Designing a nanobody against basic blue protein

The target is a basic blue protein from the willow family, Salicaceae. The site is made mostly of loops, beside a short stretch of strand. All structures and binding outcomes here come from computation, not measurement.

Target sequence: MKATIATIASVLLSLIFQQCYIARAKGPVTYVVGDDLGWTLEANPESWTRGKKFYAGDILEFKYDTEDANVVAVEKKDHDDCSVSDTSAFYGSGDDKIQLQFGANYFICSWPPNQCQMGMKMAINATARPPSLLVH

Starting nanobody: QVQLQESGGGLVQAGGSLRLSCAASGYTFSRLNFAWYRQAPGKEREFVAAISRGGSTYYADSVKGRFTISRDNAKNTVYLQMNSLKPEDTAVYYCAAQPVRPPGGPFYWGQGTQVTVSS

This is the structural model for those sequences.
Amino acid sequence: MKATIATIASVLLSLIFQQCYIARAKGPVTYVVGDDLGWTLEANPESWTRGKKFYAGDILEFKYDTEDANVVAVEKKDHDDCSVSDTSAFYGSGDDKIQLQFGANYFICSWPPNQCQMGMKMAINATARPPSLLVH
Amino acid sequence: QVQLQESGGGLVQAGGSLRLSCAASGYTFSRLNFAWYRQAPGKEREFVAAISRGGSTYYADSVKGRFTISRDNAKNTVYLQMNSLKPEDTAVYYCAAQPVRPPGGPFYWGQGTQVTVSS
Repeated sequence: MKATIATIASVLLSLIFQQCYIARAKGPVTYVVGDDLGWTLEANPESWTRGKKFYAGDILEFKYDTEDANVVAVEKKDHDDCSVSDTSAFYGSGDDKIQLQFGANYFICSWPPNQCQMGMKMAINATARPPSLLVH
Repeated sequence: QVQLQESGGGLVQAGGSLRLSCAASGYTFSRLNFAWYRQAPGKEREFVAAISRGGSTYYADSVKGRFTISRDNAKNTVYLQMNSLKPEDTAVYYCAAQPVRPPGGPFYWGQGTQVTVSS
């Protein structure tokens, strides 16, 4: 038995680093909100978020008919109240790509005015993406 | 700047009808979304009905089946036909317009028209 404990430990550490690297190999994920239904009441946006892991830097893509909806990034109070304020960021292209910020992210539909109260809103908590072990 | 002028309010008995009008100027009418809101004394302003630039309509649950919003792009006018009026419909009714550009921009408001429904 000529293999040293240091050599075996070095190999094991290298394998652990590779597994960590592989587990984080993909960069930011783009999610189409509501999948094939898009940004609609029928998609039930709050239900759509369940079971998904969101990281800061991930992209939400909102697809919709501009006749029927818009997207507004809002603060928590405005999300809860279905209102808008000076800090709200408005989108209306029909195919908006919005990057998630670390922590709580809130989105509503503010046009037509009754849609948000009917459930066209969502809250997403985006956590920090695990650091890369290959930062060098 | 969008300018809105409501008309057609007044006093009506319960079960009666009124038609509100909202004349719009100062912007391309076909590029405006419109809504009617109402505010009773001591209450917050609440959504009533909306119509998109392409004619899609939306209603608060409390008025569905009784109120109809429409638009006439040739006359630059939006209407709210209010049927089967109830005392709880008593409020100042406001026309609001939202330009489609920038997306989701601020509403422009009319000065309101009083609707009073007596029992």

Numbering runs sequentially along each chain, not by an antibody scheme. At the start, the binder's CDR2 loop hydrogen-bonds to target Glu67, while binder Asn33, Ala50 and Phe107 surround target Trp111. Framework residues Tyr37 and Phe47 of the binder rest on target Pro113. Each round makes substitutions in the reference, the best binder so far, and is compared with it.

1. Is the variant with valine in place of Pro102 and threonine in place of Gly105 a weaker or stronger partner? Weaker, by prediction. In the reference's CDR3, Pro102 has no lasting contact and Gly105 only grazes target Phe90. The variant cannot be placed reliably, so contacts do not explain the loss.

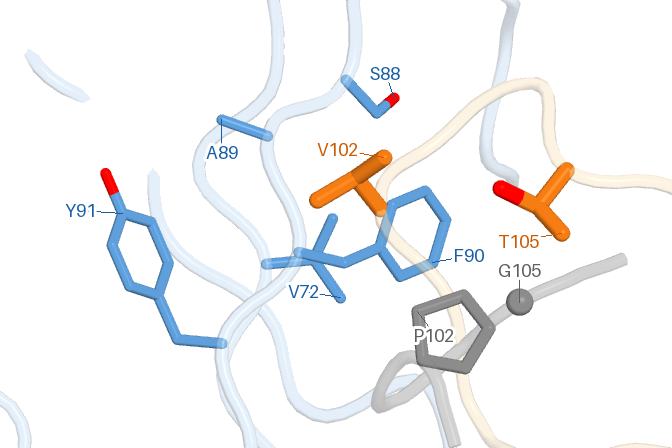
Valine in place of Pro102 and threonine in place of Gly105, overlaid on the reference pose (old side chains gray, new orange), with target Val72, Ser88, Ala89, Phe90 and Tyr91 (blue). The close-ups each come from a single predicted structure, whose polar contacts are dashed; the description keeps to bonds found in a majority of the models.

2. Assume tyrosine in place of Phe34 and threonine in place of Arg53. Is binding predicted to drop? Yes, it is. Beforehand, Phe34 in CDR1 brushes target Trp111, and Arg53 in CDR2 brushes target Thr66 and Glu67. No dependable complex emerges afterward, and neither substitution can be singled out.

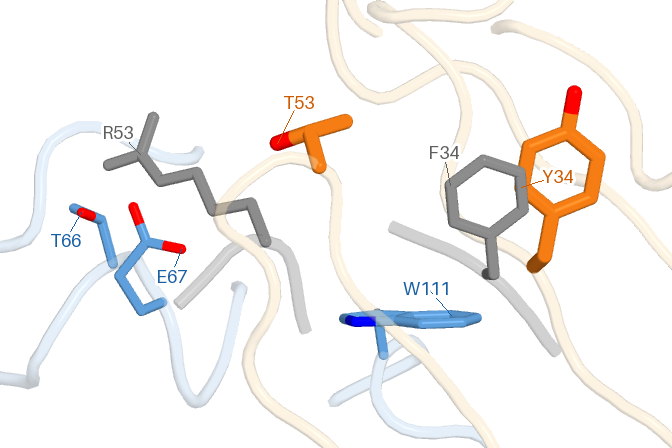
Tyrosine in place of Phe34 and threonine in place of Arg53, with target Thr66, Glu67 and Trp111.

3. Would the nanobody bind better or worse with arginine in place of both Gly54 and Tyr58? Worse, as modelled. In the reference's CDR2, the Gly54 backbone hydrogen-bonds to target Glu67, while Tyr58 bonds to target Asp68 and leans on target Pro112. The variant's position is uncertain, but two long side chains may disrupt this fit despite complementing its negative charge.

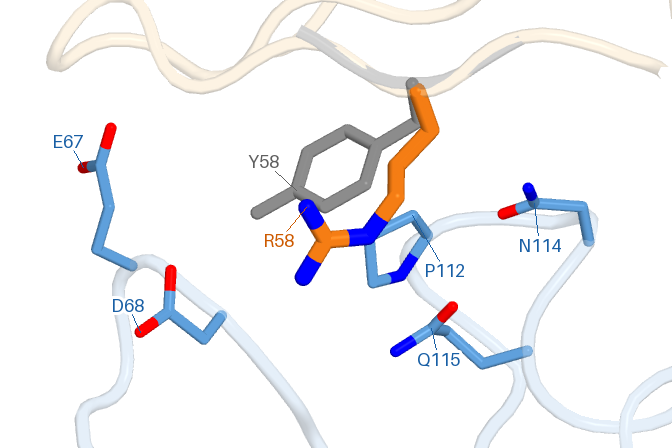
Arginine in place of Tyr58, overlaid on the reference pose, with target Glu67, Asp68, Pro112, Asn114 and Gln115.

4. Tighter or looser binding with just threonine in place of Gly105? Looser, by prediction, and with no clear binding arrangement. This CDR3 glycine hardly reaches target Phe90, so its value may lie in allowing a loop shape that larger residues resist.

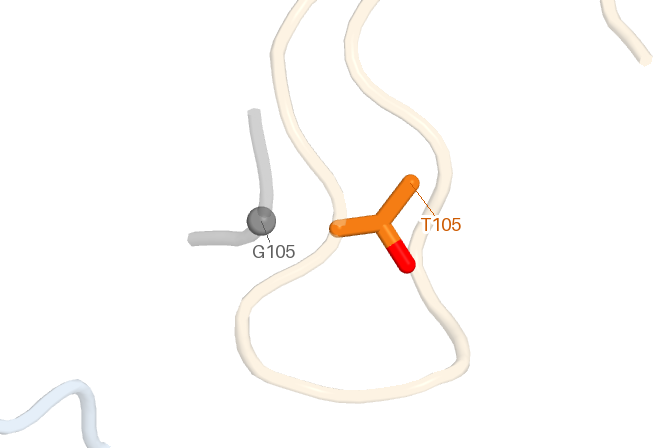
Threonine in place of Gly105, overlaid on the reference pose, with no target residue near enough to draw.

5. Does alanine in place of Tyr59, with isoleucine in place of Phe107, weaken or strengthen binding? It weakens predicted binding. In the reference, Tyr59 in CDR2 hydrogen-bonds through its backbone to target Asn114, and Phe107 in CDR3 lies against target Trp111. Without a trustworthy model of the new complex, the cause stays open.

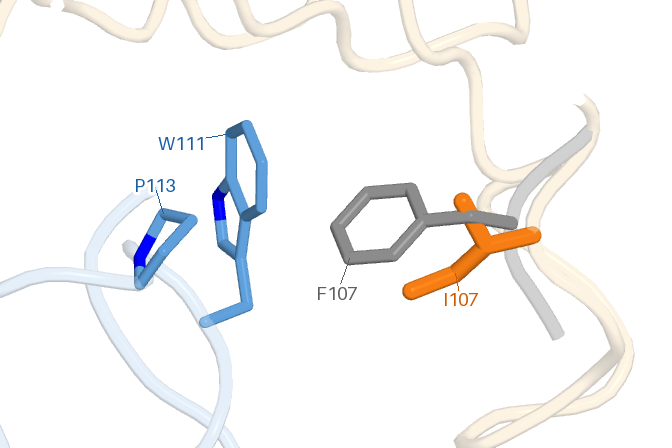
Isoleucine in place of Phe107, overlaid on the reference pose, with target Trp111 and Pro113.

6. How does predicted affinity change with glycine in place of Arg101? It rises sharply. The CDR3 arginine has no stable contact, and glycine merely skims target Gly92. Elsewhere, binder Pro102, Ala50 and Ser52 gain packing against target Ser93, Pro113 and Trp111 respectively, while binder Pro103 loses its packing against target Gly92. A small, flexible residue probably lets the binder settle differently. This variant becomes the reference.

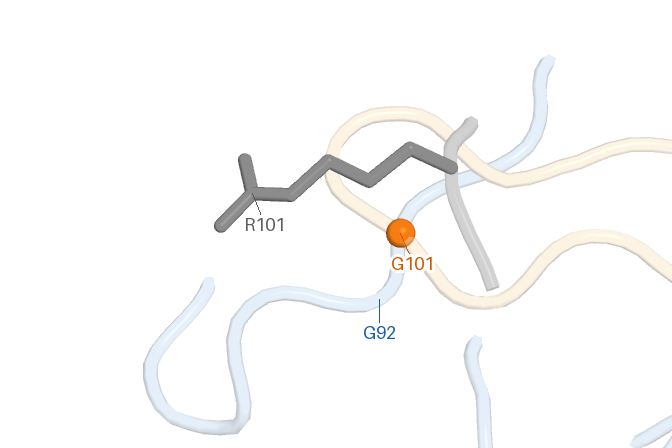
Glycine in place of Arg101, with the earlier binder overlaid on the variant's pose, beside target Gly92.

7. Is the variant with valine in place of Pro102 a weaker or stronger partner? Much weaker, by prediction. The CDR3 proline now sits against target Ser93, whereas the valine variant finds no convincing position. Proline's ring restricts the backbone and may hold the loop in shape.

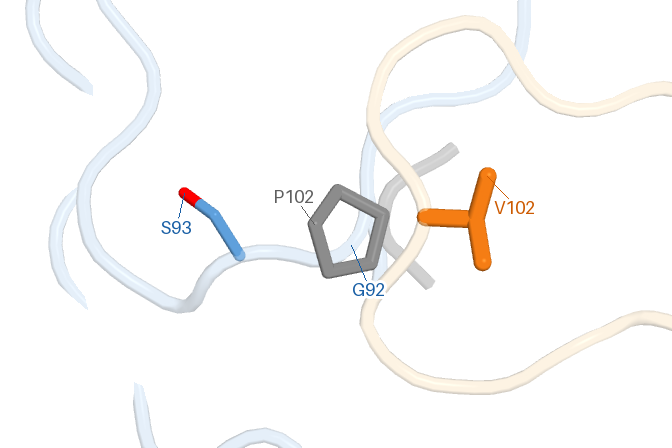
Valine in place of Pro102, with target Gly92 and Ser93.

8. Assume arginine in place of Pro102. Is binding predicted to drop? Yes, steeply. The contact with target Ser93 cannot be followed, because the complex is again uncertain. Similar losses with hydrophobic and charged replacements suggest that proline's geometry is what matters.

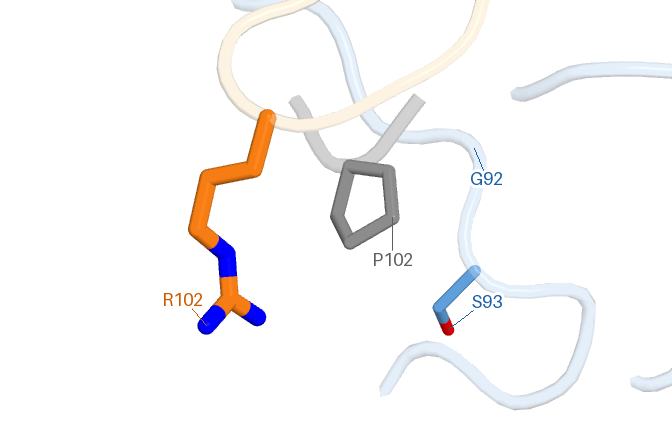
Arginine in place of Pro102, overlaid on the reference pose, with target Gly92 and Ser93.

9. Would binding be better or worse with aspartate in place of Asn33 and serine in place of Gly105? Far worse, as computed, with no reliable placement. Asn33 in CDR1 meets target Trp111, and Gly105 skims target Phe90. A charge beside the tryptophan could be costly, but so could a less flexible CDR3.

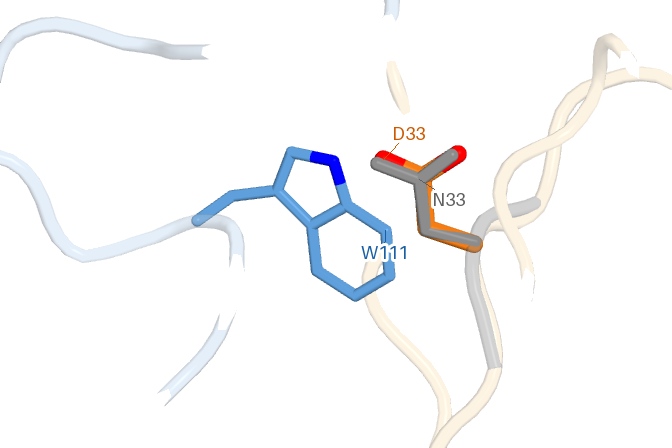
Aspartate in place of Asn33, overlaid on the reference pose, with target Trp111.

10. Tighter or looser binding with asparagine in place of Arg31 and leucine in place of Phe107? Tighter, by prediction. Position 31 in CDR1 has no persistent contact either way, and leucine gives up phenylalanine's contact with target Trp111. However, binder Ala35 now meets that tryptophan. Binder Ser52 hydrogen-bonds to it instead of packing against it, and shifts another bond from target Glu67's side chain to its backbone. Binder Ala50 loses its packing against target Pro113. The smaller leucine may permit this rearrangement, though neither substitution is tested alone. Both enter the reference.

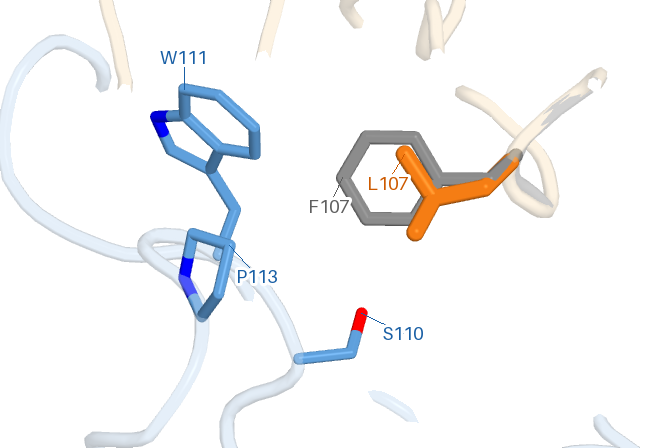
Leucine in place of Phe107, with target Ser110, Trp111 and Pro113.

11. Does arginine in place of Asn33, with leucine in place of Gln98, weaken or strengthen binding? It greatly weakens predicted binding. Both positions, in CDR1 and CDR3, still contact target Trp111. Arg33 adds a hydrogen bond to target Thr66's backbone, and binder Arg53 gains contacts with target Glu67, including a salt bridge. Yet binder Ser52 loses its hold on target Glu67 and Trp111, which may outweigh those gains.

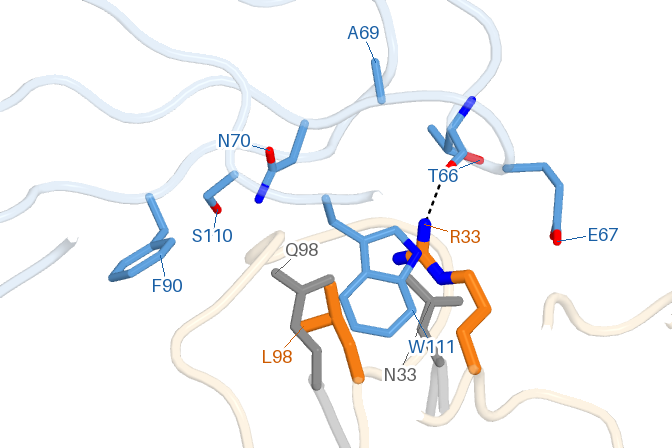
Arginine in place of Asn33 and leucine in place of Gln98, with target Thr66, Glu67, Ala69, Asn70, Phe90, Ser110 and Trp111.

12. What happens to predicted affinity with arginine in place of Gly104 and phenylalanine in place of Leu107? It falls sharply. In the reference's CDR3, Gly104 grazes target Phe90 and Leu107 has no regular partner. The variant yields no credible complex. Earlier references accommodate Phe107, making the bulky arginine the likelier, though unproven, cause.

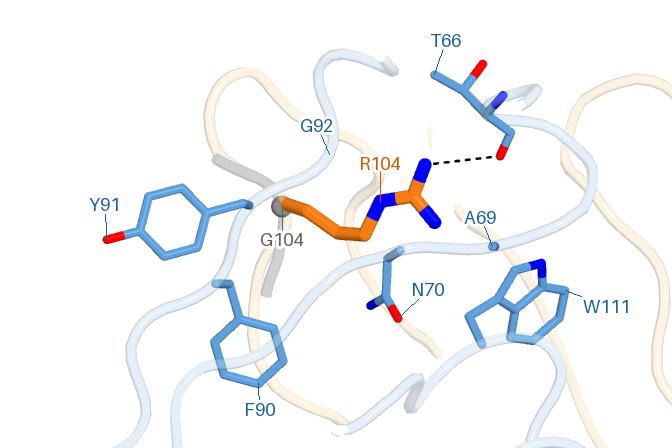
Arginine in place of Gly104, with target Thr66, Ala69, Asn70, Phe90, Tyr91, Gly92 and Trp111.

13. Is the variant with arginine in place of Pro106 a weaker or stronger partner? Much weaker, as modelled. This CDR3 proline rests against target Phe90, a favorable pairing of rings, while arginine scarcely reaches it. Binder Val100 and Gly101 gain contacts with target Thr66 and Gly92, but binder Ala35 and Ser52 lose theirs with target Trp111, apparently a poor exchange.

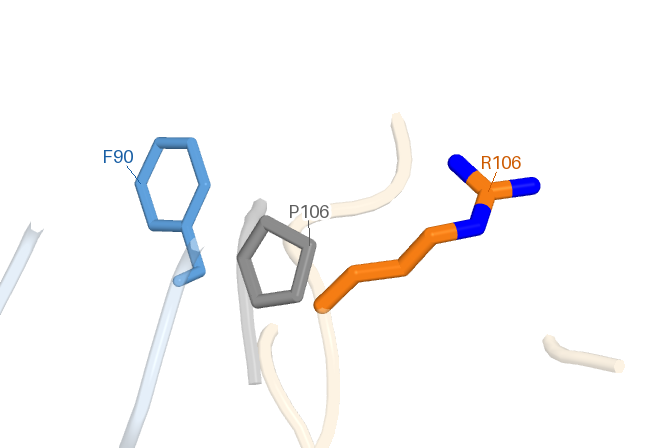
Arginine in place of Pro106, with the earlier binder overlaid on the variant's pose, beside target Phe90.

14. Assume proline in place of Asn33 and isoleucine in place of Gly105. Is binding predicted to drop? Yes, by a wide margin. The original residues lie against target Trp111 and just within reach of target Phe90, respectively. Both replacements restrict the backbone and could distort their loops, but the variant's contacts are unresolved.

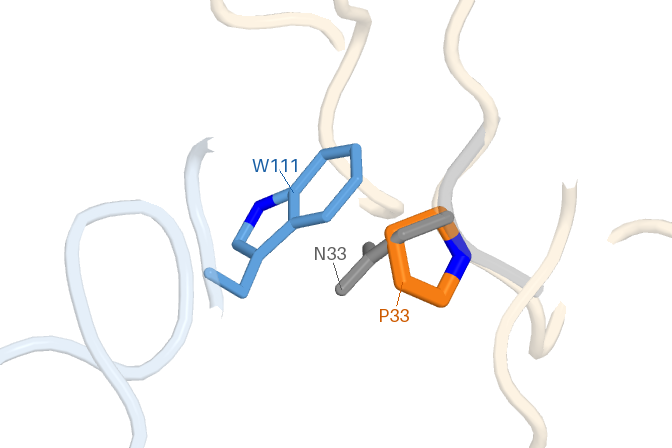
Proline in place of Asn33, overlaid on the reference pose, with target Trp111.

15. Would binding be better or worse with threonine in place of Ser56? Neither; it is expected to be similar. Both residues nestle against target Glu67 and hydrogen-bond to it through backbone and hydroxyl. The extra methyl group in CDR2 seems to add nothing, and the reference keeps serine.

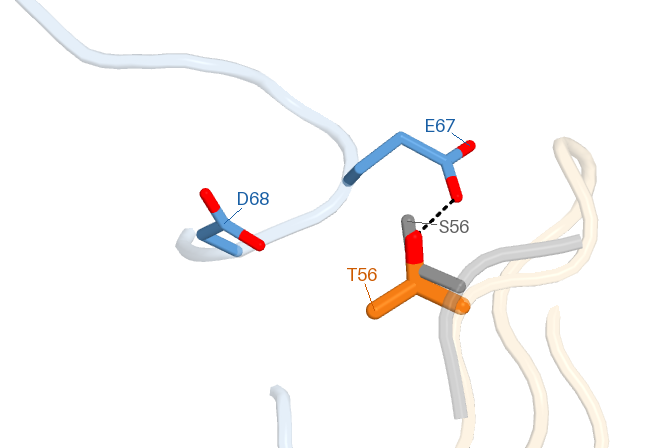
Threonine in place of Ser56, with target Glu67 and Asp68.

16. Tighter or looser binding with arginine in place of Ser56 and threonine in place of Gly105? Far looser, by prediction. Arginine forms salt bridges with target Asp65 and Asp68 but forfeits serine's hydrogen bonds to target Glu67. Threonine, like glycine, only brushes target Phe90, and binder Ala35 and Ser52 lose contacts with target Trp111. Either substitution could be responsible, since Thr105 alone is unfavorable in round 4.

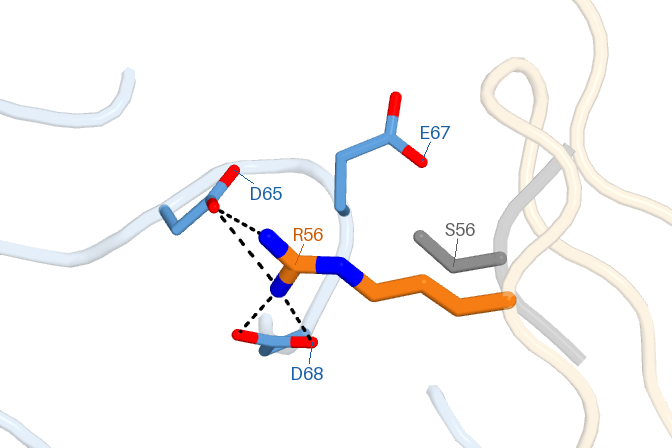
Arginine in place of Ser56, with target Asp65, Glu67 and Asp68.

17. Does threonine in place of Arg53, on its own, weaken or strengthen binding? It weakens predicted binding. Arginine only lightly touches target Thr66 and Glu67. Threonine gains a hydrogen bond to that glutamate, but binder Gly55 loses its backbone bond to it. That loss, or the removal of positive charge near an acidic loop, may explain the decline.

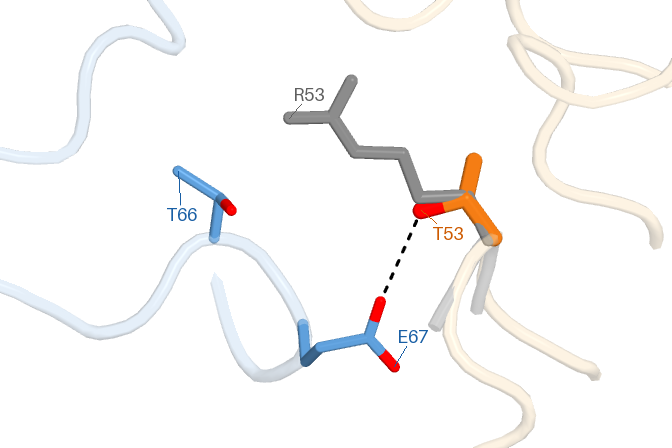
Threonine in place of Arg53, with target Thr66 and Glu67.

The best design comes from round 10, with asparagine in place of Arg31, glycine in place of Arg101 and leucine in place of Phe107. It is predicted to bind far better than the start, through a confidently modelled interface.

Final nanobody: QVQLQESGGGLVQAGGSLRLSCAASGYTFSNLNFAWYRQAPGKEREFVAAISRGGSTYYADSVKGRFTISRDNAKNTVYLQMNSLKPEDTAVYYCAAQPVGPPGGPLYWGQGTQVTVSS

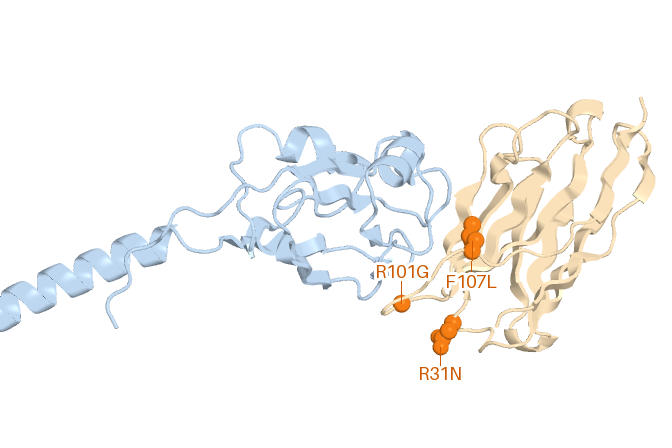
The whole final complex, with the target pale blue, the binder pale orange and side chains that differ from the start as orange spheres.

For this target, the predictions favor a compact CDR2 that hydrogen-bonds to target Glu67 through binder Ser52, Gly54, Gly55 and serine or threonine at 56, with binder Tyr58 also reaching target Asp68 and Pro112. Target Trp111 suits small or neutral neighbors, here binder Asn33, Ala35, Ala50 and Gln98, while the binder's aromatic Tyr37 and Phe47 cover target Pro113. In CDR3, they favor glycine at 101, 105 and probably 104, with prolines at 102, 103 and 106 meeting target Ser93, Tyr91 and Phe90. Binder Asn31 and Leu107 are supported only as a pair.

The predictions argue against replacing binder Pro102 or Pro106, enlarging the CDR3 glycines, or putting threonine in place of Arg53. They also disfavor variants that gain salt bridges while giving up the hydrogen bonds that the binder's serines make with target Glu67 and Trp111.